The target is a bacterial Type I restriction enzyme R protein N-terminal domain-containing protein.

Target sequence: MKYNHEKDMYSDVCKWLHQILESRFRDSKIEVHNLSEIHLARFISRQKIENLPPEWITWDIKVDVVGFVLRVNKPTLLAFVECKNSQLTLAHLSQILGYSRIVLPFLSFLLSPLGLSSSLSSLLQEYRRTDILEYYWEKGMIPRKIIVSKWNVESCNIDRNNIIGGSSL

Starting binder sequence: NDDDEEFDEILRQFREFRRQNPGNARSDTDPPIAFLIIILAQRDEDDELDEEEDRRLVRLFLAFLEIEREERERQ

Structure prediction before any mutation:
């Protein structure tokens, strides 16, 4: 099952991400936005979002869905989701990898109701190259990885049995 | 005029990119991914890759990984 318009996917994913972030950060204000048509730095500036690294002004990128975990006197955390209404390809992955390696969000997802193309699936699973999903390495910590998953349209959720990359939600 | 000639030219460009940027990335995937982003940036954002193009891109990326492994062994 897929969407008639990709924008309908953005709306469902926004609701899903908001629920996840609320459950995980109960004491924080959660904002989730469709920023597919708005540069991240411009949005941050207009909304006056605080507690970000000073380089945020250079984040001239568009990410379909962005979550903000607004914490009192603590760094703001970001979550990224890229949504495709087509099979996921290496080109799609490279785009969100580039964004994630610059911004270092605490979560980053690549989702499609159609799952992965055969080529991308082969690269990650047959060739076992899930290390390419890594975007942030912290001493003594498991690297942050892009979470690649099929999106279940009926349940408005990821398929937790078929996640590639990140290990937990 | 054949896809193999274009493929080989891109590999030559990656070797040159790597030679000009000899610093040690923390991951052996960093230079291949960085270069992949560069070559994809030359495409129209609305121009989705078809199945054959996606397959060729994966072949290209695997070749970048092999070149990177060779370069790290040389150093």

All structures and rankings below are computational predictions of how each variant meets the target, not measurements.

The first step is I33Y/I37L, in the binder's second helix, where I33 rests against the target's L97 and R101 and I37 against its S94. The variant ranks far lower than the starting design, which remains the baseline. No reliable complex is predicted. The tyrosine ring may be too bulky for this site, although the reshaped side chain at 37 could also contribute.

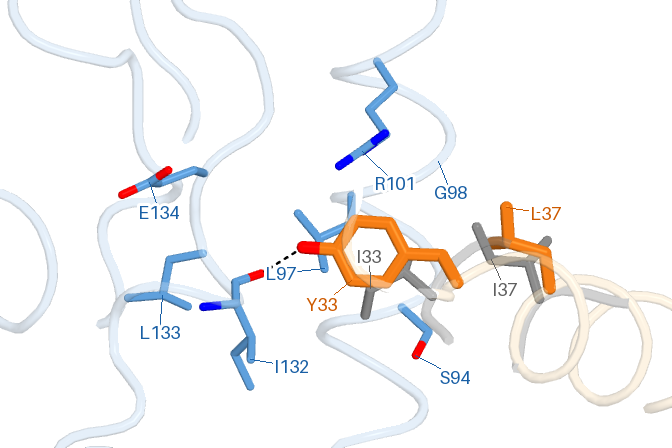
I33Y/I37L near target S94, L97, G98, R101 and I132, with old side chains in gray, new ones in orange and target residues in blue. Dashes in these pictures mark polar contacts in a single prediction; some don't hold up in repeat predictions, and the text doesn't count them.

L36I/L40A alters the same helix, where L36 contacts target L90 and S94 and L40 contacts target A91. This pair ranks far lower, and the binder cannot be placed with confidence. Isoleucine branches closer to the backbone than leucine and alanine has much less reach, so either could loosen the nonpolar packing.

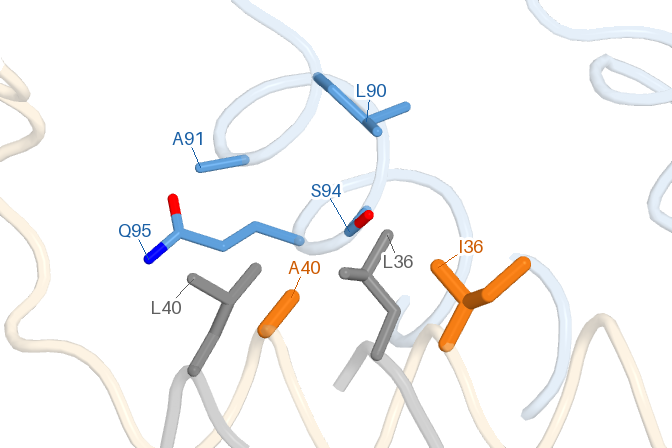
L36I/L40A beside target L90, A91, S94 and Q95.

I33Q/L62Y replaces the isoleucine against target L97 and R101, along with a third-helix leucine against target L123 and Y127. The result ranks far lower, with no dependable binding geometry. A polar amide at 33 and a large ring at 62 may each be a poor substitute for a compact aliphatic group.

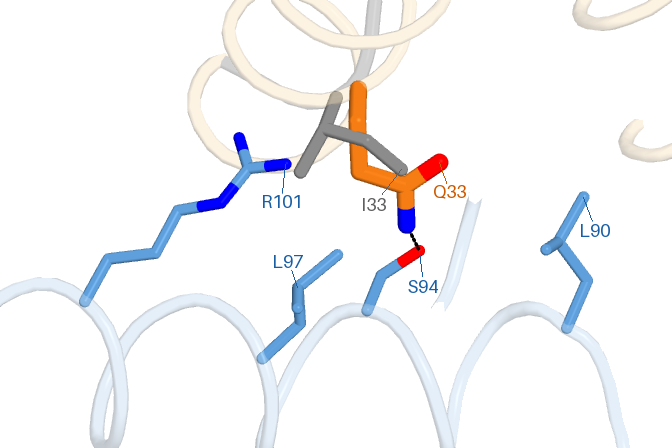
I33Q with target L90, S94, L97 and R101.

Next comes D30Y/E51H. Binder D30 forms a salt bridge with target R101, while E51 only grazes target S118. The variant falls far below the baseline, and its placement is uncertain. Tyrosine cannot pair its charge with arginine as aspartate does, making the lost salt bridge the likelier cause, though neither change is tested alone.

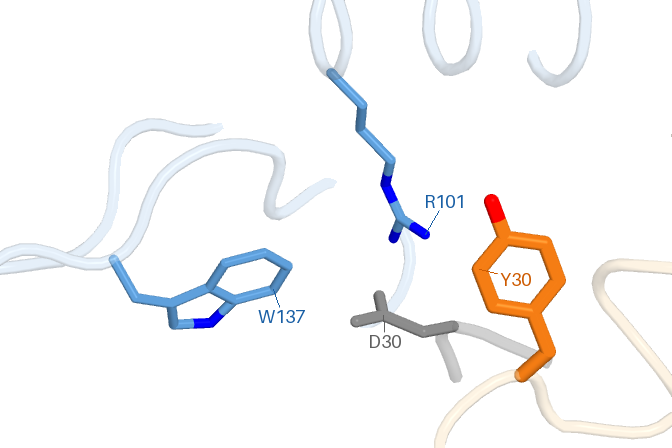
D30Y near target R101 and W137, with the variant overlaid on the earlier design's pose.

A34I/E45P changes a second-helix residue and one in the following loop, neither of which makes a consistent target contact. The variant ranks higher and becomes the baseline, carrying both changes forward. I34 still makes no lasting contact, and P45 just brushes target Q95. The contacts do not explain the gain; a stiffer loop or better packing within the binder is possible.

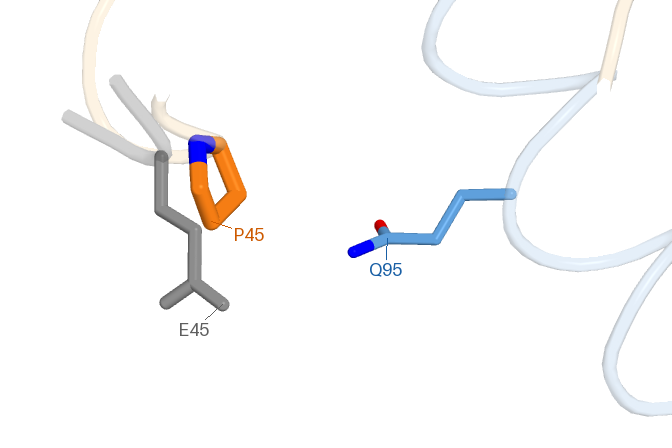
E45P next to target Q95.

In L49A/R55E, the binder's loop residue L49 starts out against target A91, and third-helix R55 lightly touches target S119. The pair ranks lower. E55 keeps the light touch, but A49 no longer reaches the target. Binder L57 also loses target L90 and A91, and binder T29 loses target D131. The loop leucine may both cover A91 and support the packing beside it.

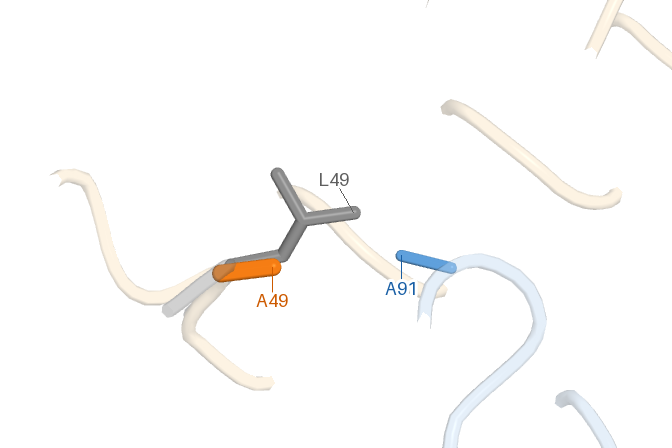
L49A next to target A91.

R26W/E48S involves two binder loops. R26 lies against target W137, close to the like charge of target R101, and E48 hydrogen-bonds to target H92. The ranking drops far below the baseline. Neither new residue holds a contact, and binder T29 separates from target D131 and I132. Serine is probably too short to reach H92, and any relief of charge repulsion at 26 apparently fails to offset the losses.

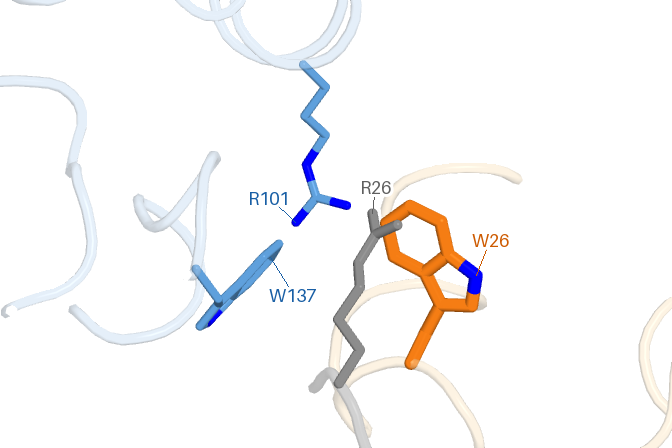
R26W near target R101 and W137.

The following step is L40I/F61H. Binder L40 covers target A91, and F61, in the third helix, sits among target L90, L123 and I132. This variant ranks far lower and yields no trustworthy complex. Histidine brings polar nitrogens into a hydrophobic patch, a plausible cost, while the altered branching at 40 may add to it.

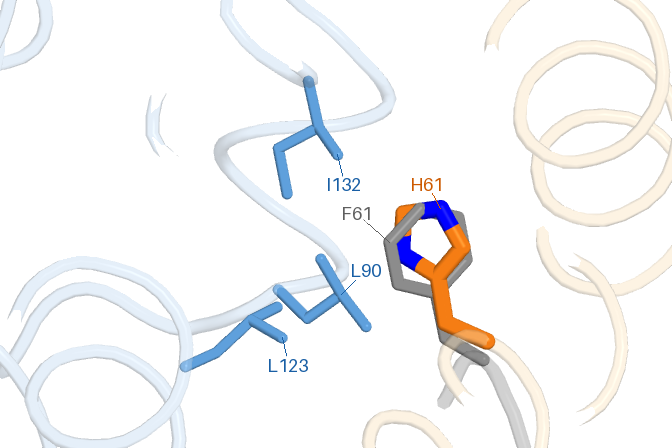
F61H among target L90, L123 and I132.

S27A/L57Y changes a loop serine that contacts target W137 and a third-helix leucine that contacts target L90 and A91. It too ranks far lower. A27 and Y57 retain only marginal contact with W137 and L90, respectively, and binder T29 loses target D131. The larger tyrosine makes less contact than leucine did, suggesting that its ring does not fit the space.

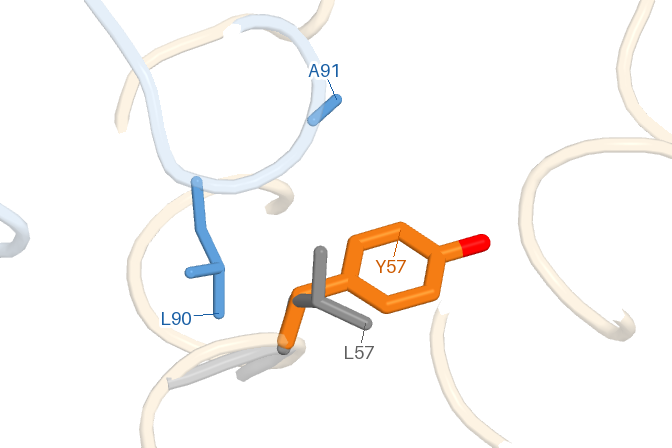
L57Y beside target L90 and A91.

D28S/L36Q replaces a loop aspartate lying near the like-charged target D131, together with the leucine against target L90 and S94. The design ranks far lower, without a reliable placement. Removing the charge at 28 might ease repulsion, but any such benefit seems to be outweighed, perhaps by the cost of burying a polar amide at 36.

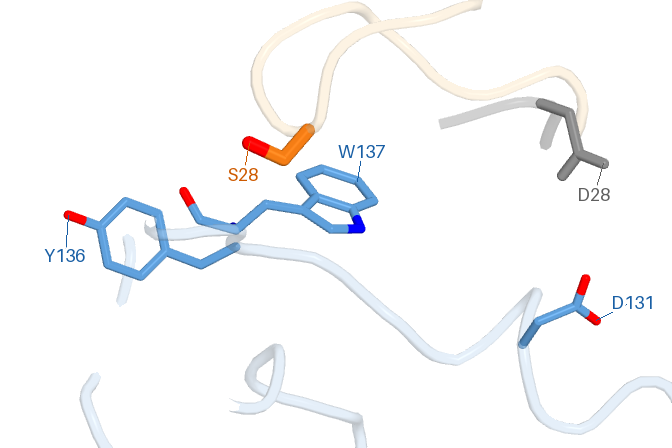
D28S near target D131, Y136 and W137, with the variant overlaid on the earlier design's pose.

R55P/L62A lies wholly in the third helix, where R55 skims target S119 and L62 meets target L123 and Y127. The outcome is a far lower rank and an ill-defined complex. Proline lacks the backbone NH needed for helical hydrogen bonding, and alanine gives up most of leucine's nonpolar surface. Either could account for the drop.

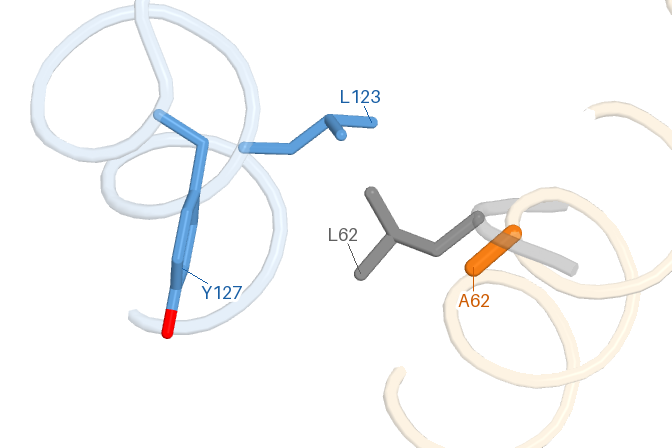
L62A beside target L123 and Y127.

R55K/F61Y makes conservative changes to the arginine near target S119 and the phenylalanine among target L90, L123 and I132. The variant ranks lower. K55 touches S119 as lightly as before, while Y61 keeps L123 and I132 but loses L90. Binder I37 gains target G98, and binder T29 loses I132. The added hydroxyl may shift the ring within its nonpolar surroundings.

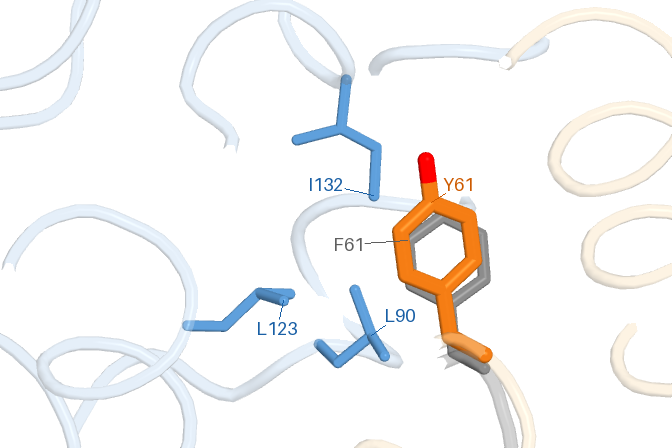
F61Y among target L90, L123 and I132.

D28L/L62N again changes the aspartate near target D131 and the leucine against target L123 and Y127. It ranks far below the baseline. L28 makes no lasting contact, and N62 only grazes L123. Binder T29, I33 and L36 lose target D131, R101 and S94, respectively, and binder R69 approaches the like-charged target R129. A short polar residue at 62 probably cannot maintain the hydrophobic packing, which may let the whole binder shift.

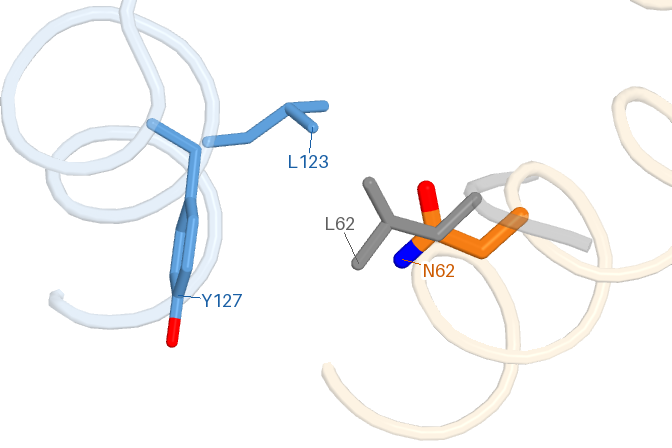
L62N beside target L123 and Y127.

Next is I33L/E51F. In the current baseline, binder I33 contacts target L97, R101 and I132, and E51 is at the fringe near target S118. The pair ranks far lower. L33 keeps L97 but trades R101 and I132 for target S94, while F51 remains peripheral. Binder T29, L36 and L49 also lose contacts. Leucine matches isoleucine in size, so any harm at 33 probably comes from shape.

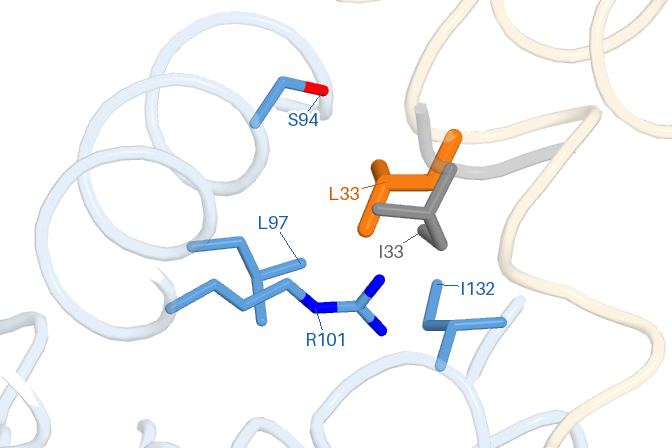
I33L with target S94, L97, R101 and I132.

I33V/R55E shortens the binder side chain against target L97, R101 and I132 and reverses the charge beside target S119. This combination ranks higher, and both changes enter the baseline. V33 retains R101 and I132, binder I37 now contacts target L97 and G98, and E55 still just brushes S119. Valine preserves isoleucine's branching near the backbone, and its smaller size may let the helix settle closer. E55 also appeared in a lower-ranking pair with L49A, so its share of the gain is unclear.

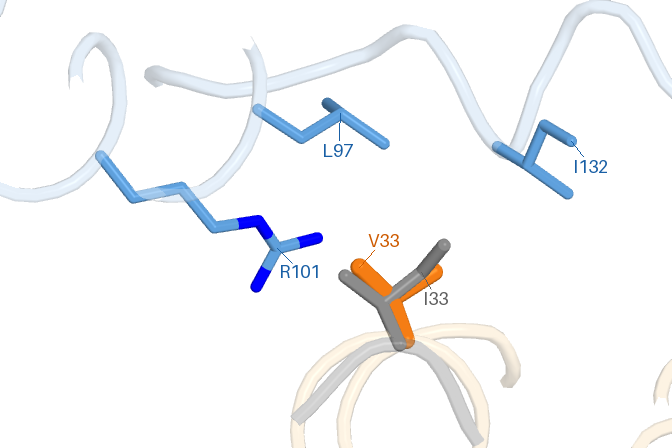
I33V with target L97, R101 and I132.

R26K/F61L changes the loop arginine on target W137 and the phenylalanine among target L90, L123 and I132. The variant ranks about level with the baseline and is not carried forward. K26 stays on W137, and L61 keeps L90 and I132 but not L123. Binder L36 loses target S94, and binder L57 loses target L90 and A91. Despite these losses, a long basic side chain at 26 and a sizeable nonpolar one at 61 appear adequate.

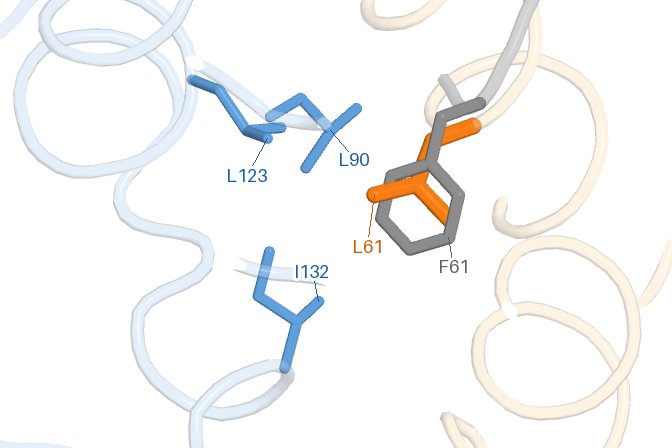
F61L among target L90, L123 and I132.

R26S/E55R shortens the residue on target W137 and restores arginine beside target S119. It ranks lower. S26 has no consistent contact, while R55 touches S119 as faintly as glutamate did. Losing the long side chain against the tryptophan is a plausible cause, but the charge reversal at 55 may matter too.

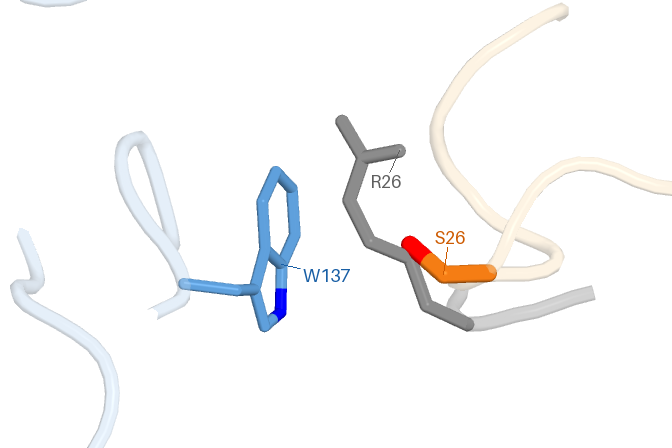
R26S near target W137.

L36N/F61A replaces two binder residues that share target L90, with L36 also meeting target S94 and F61 meeting target L123 and I132. The variant ranks far lower, and no credible complex emerges. A polar group at 36 and a mere methyl at 61 probably leave the central hydrophobic patch poorly covered.

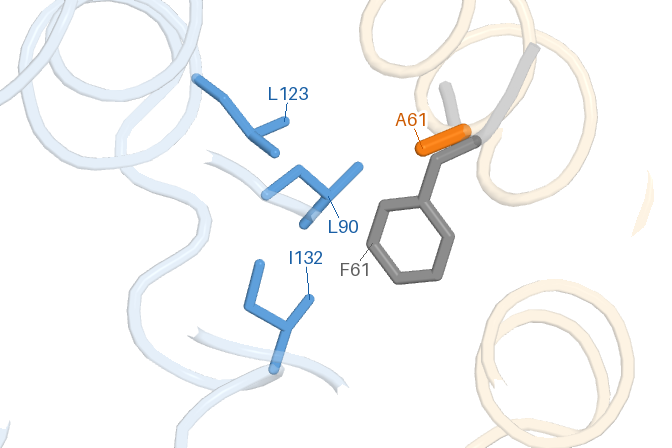
F61A among target L90, L123 and I132.

The best design overall is the baseline carrying I33V/A34I/E45P/R55E. It ranks higher than the starting design, and its interface is predicted with confidence.

Final binder sequence: NDDDEEFDEILRQFREFRRQNPGNARSDTDPPVIFLIIILAQRDPDDELDEEEDERLVRLFLAFLEIEREERERQ

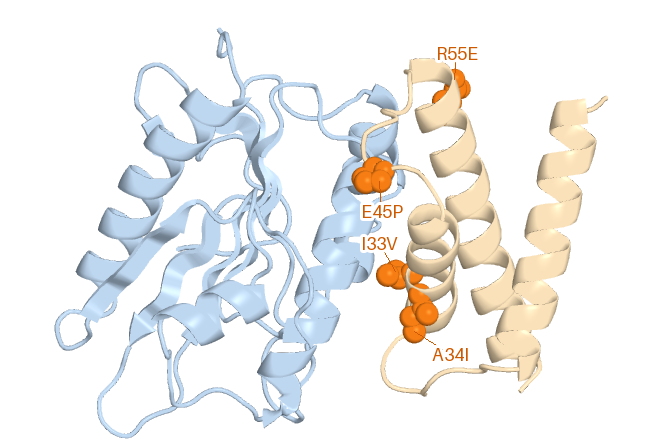
The final complex, with the target in pale blue, the binder in pale orange and side chains that differ from the start as orange spheres.

For this target, the predictions favor two helices presenting well-fitted nonpolar side chains to the surface around target L90, A91, L97, L123 and I132. They favor leucine at binder positions 36, 40, 57 and 62 and in the loop at 49, with I37 and V58 completing the packing. Position 61 suits phenylalanine and appears to tolerate leucine. Position 33 suits a small side chain branched near the backbone, valine or isoleucine.

Around this core, the best model pairs binder D30 with target R101 and binder D28 with target R129. Binder E48 hydrogen-bonds to target H92, and binder D54, which was never varied, to target S117 and the backbone of L90. Arginine or lysine at 26 covers target W137. The predictions disfavor polar residues or alanine in the core, tyrosine in place of its aliphatic residues, proline within the third helix, and removal of the acidic groups at 30 and 48. Because every change was made as part of a pair, these preferences for individual positions remain inferences.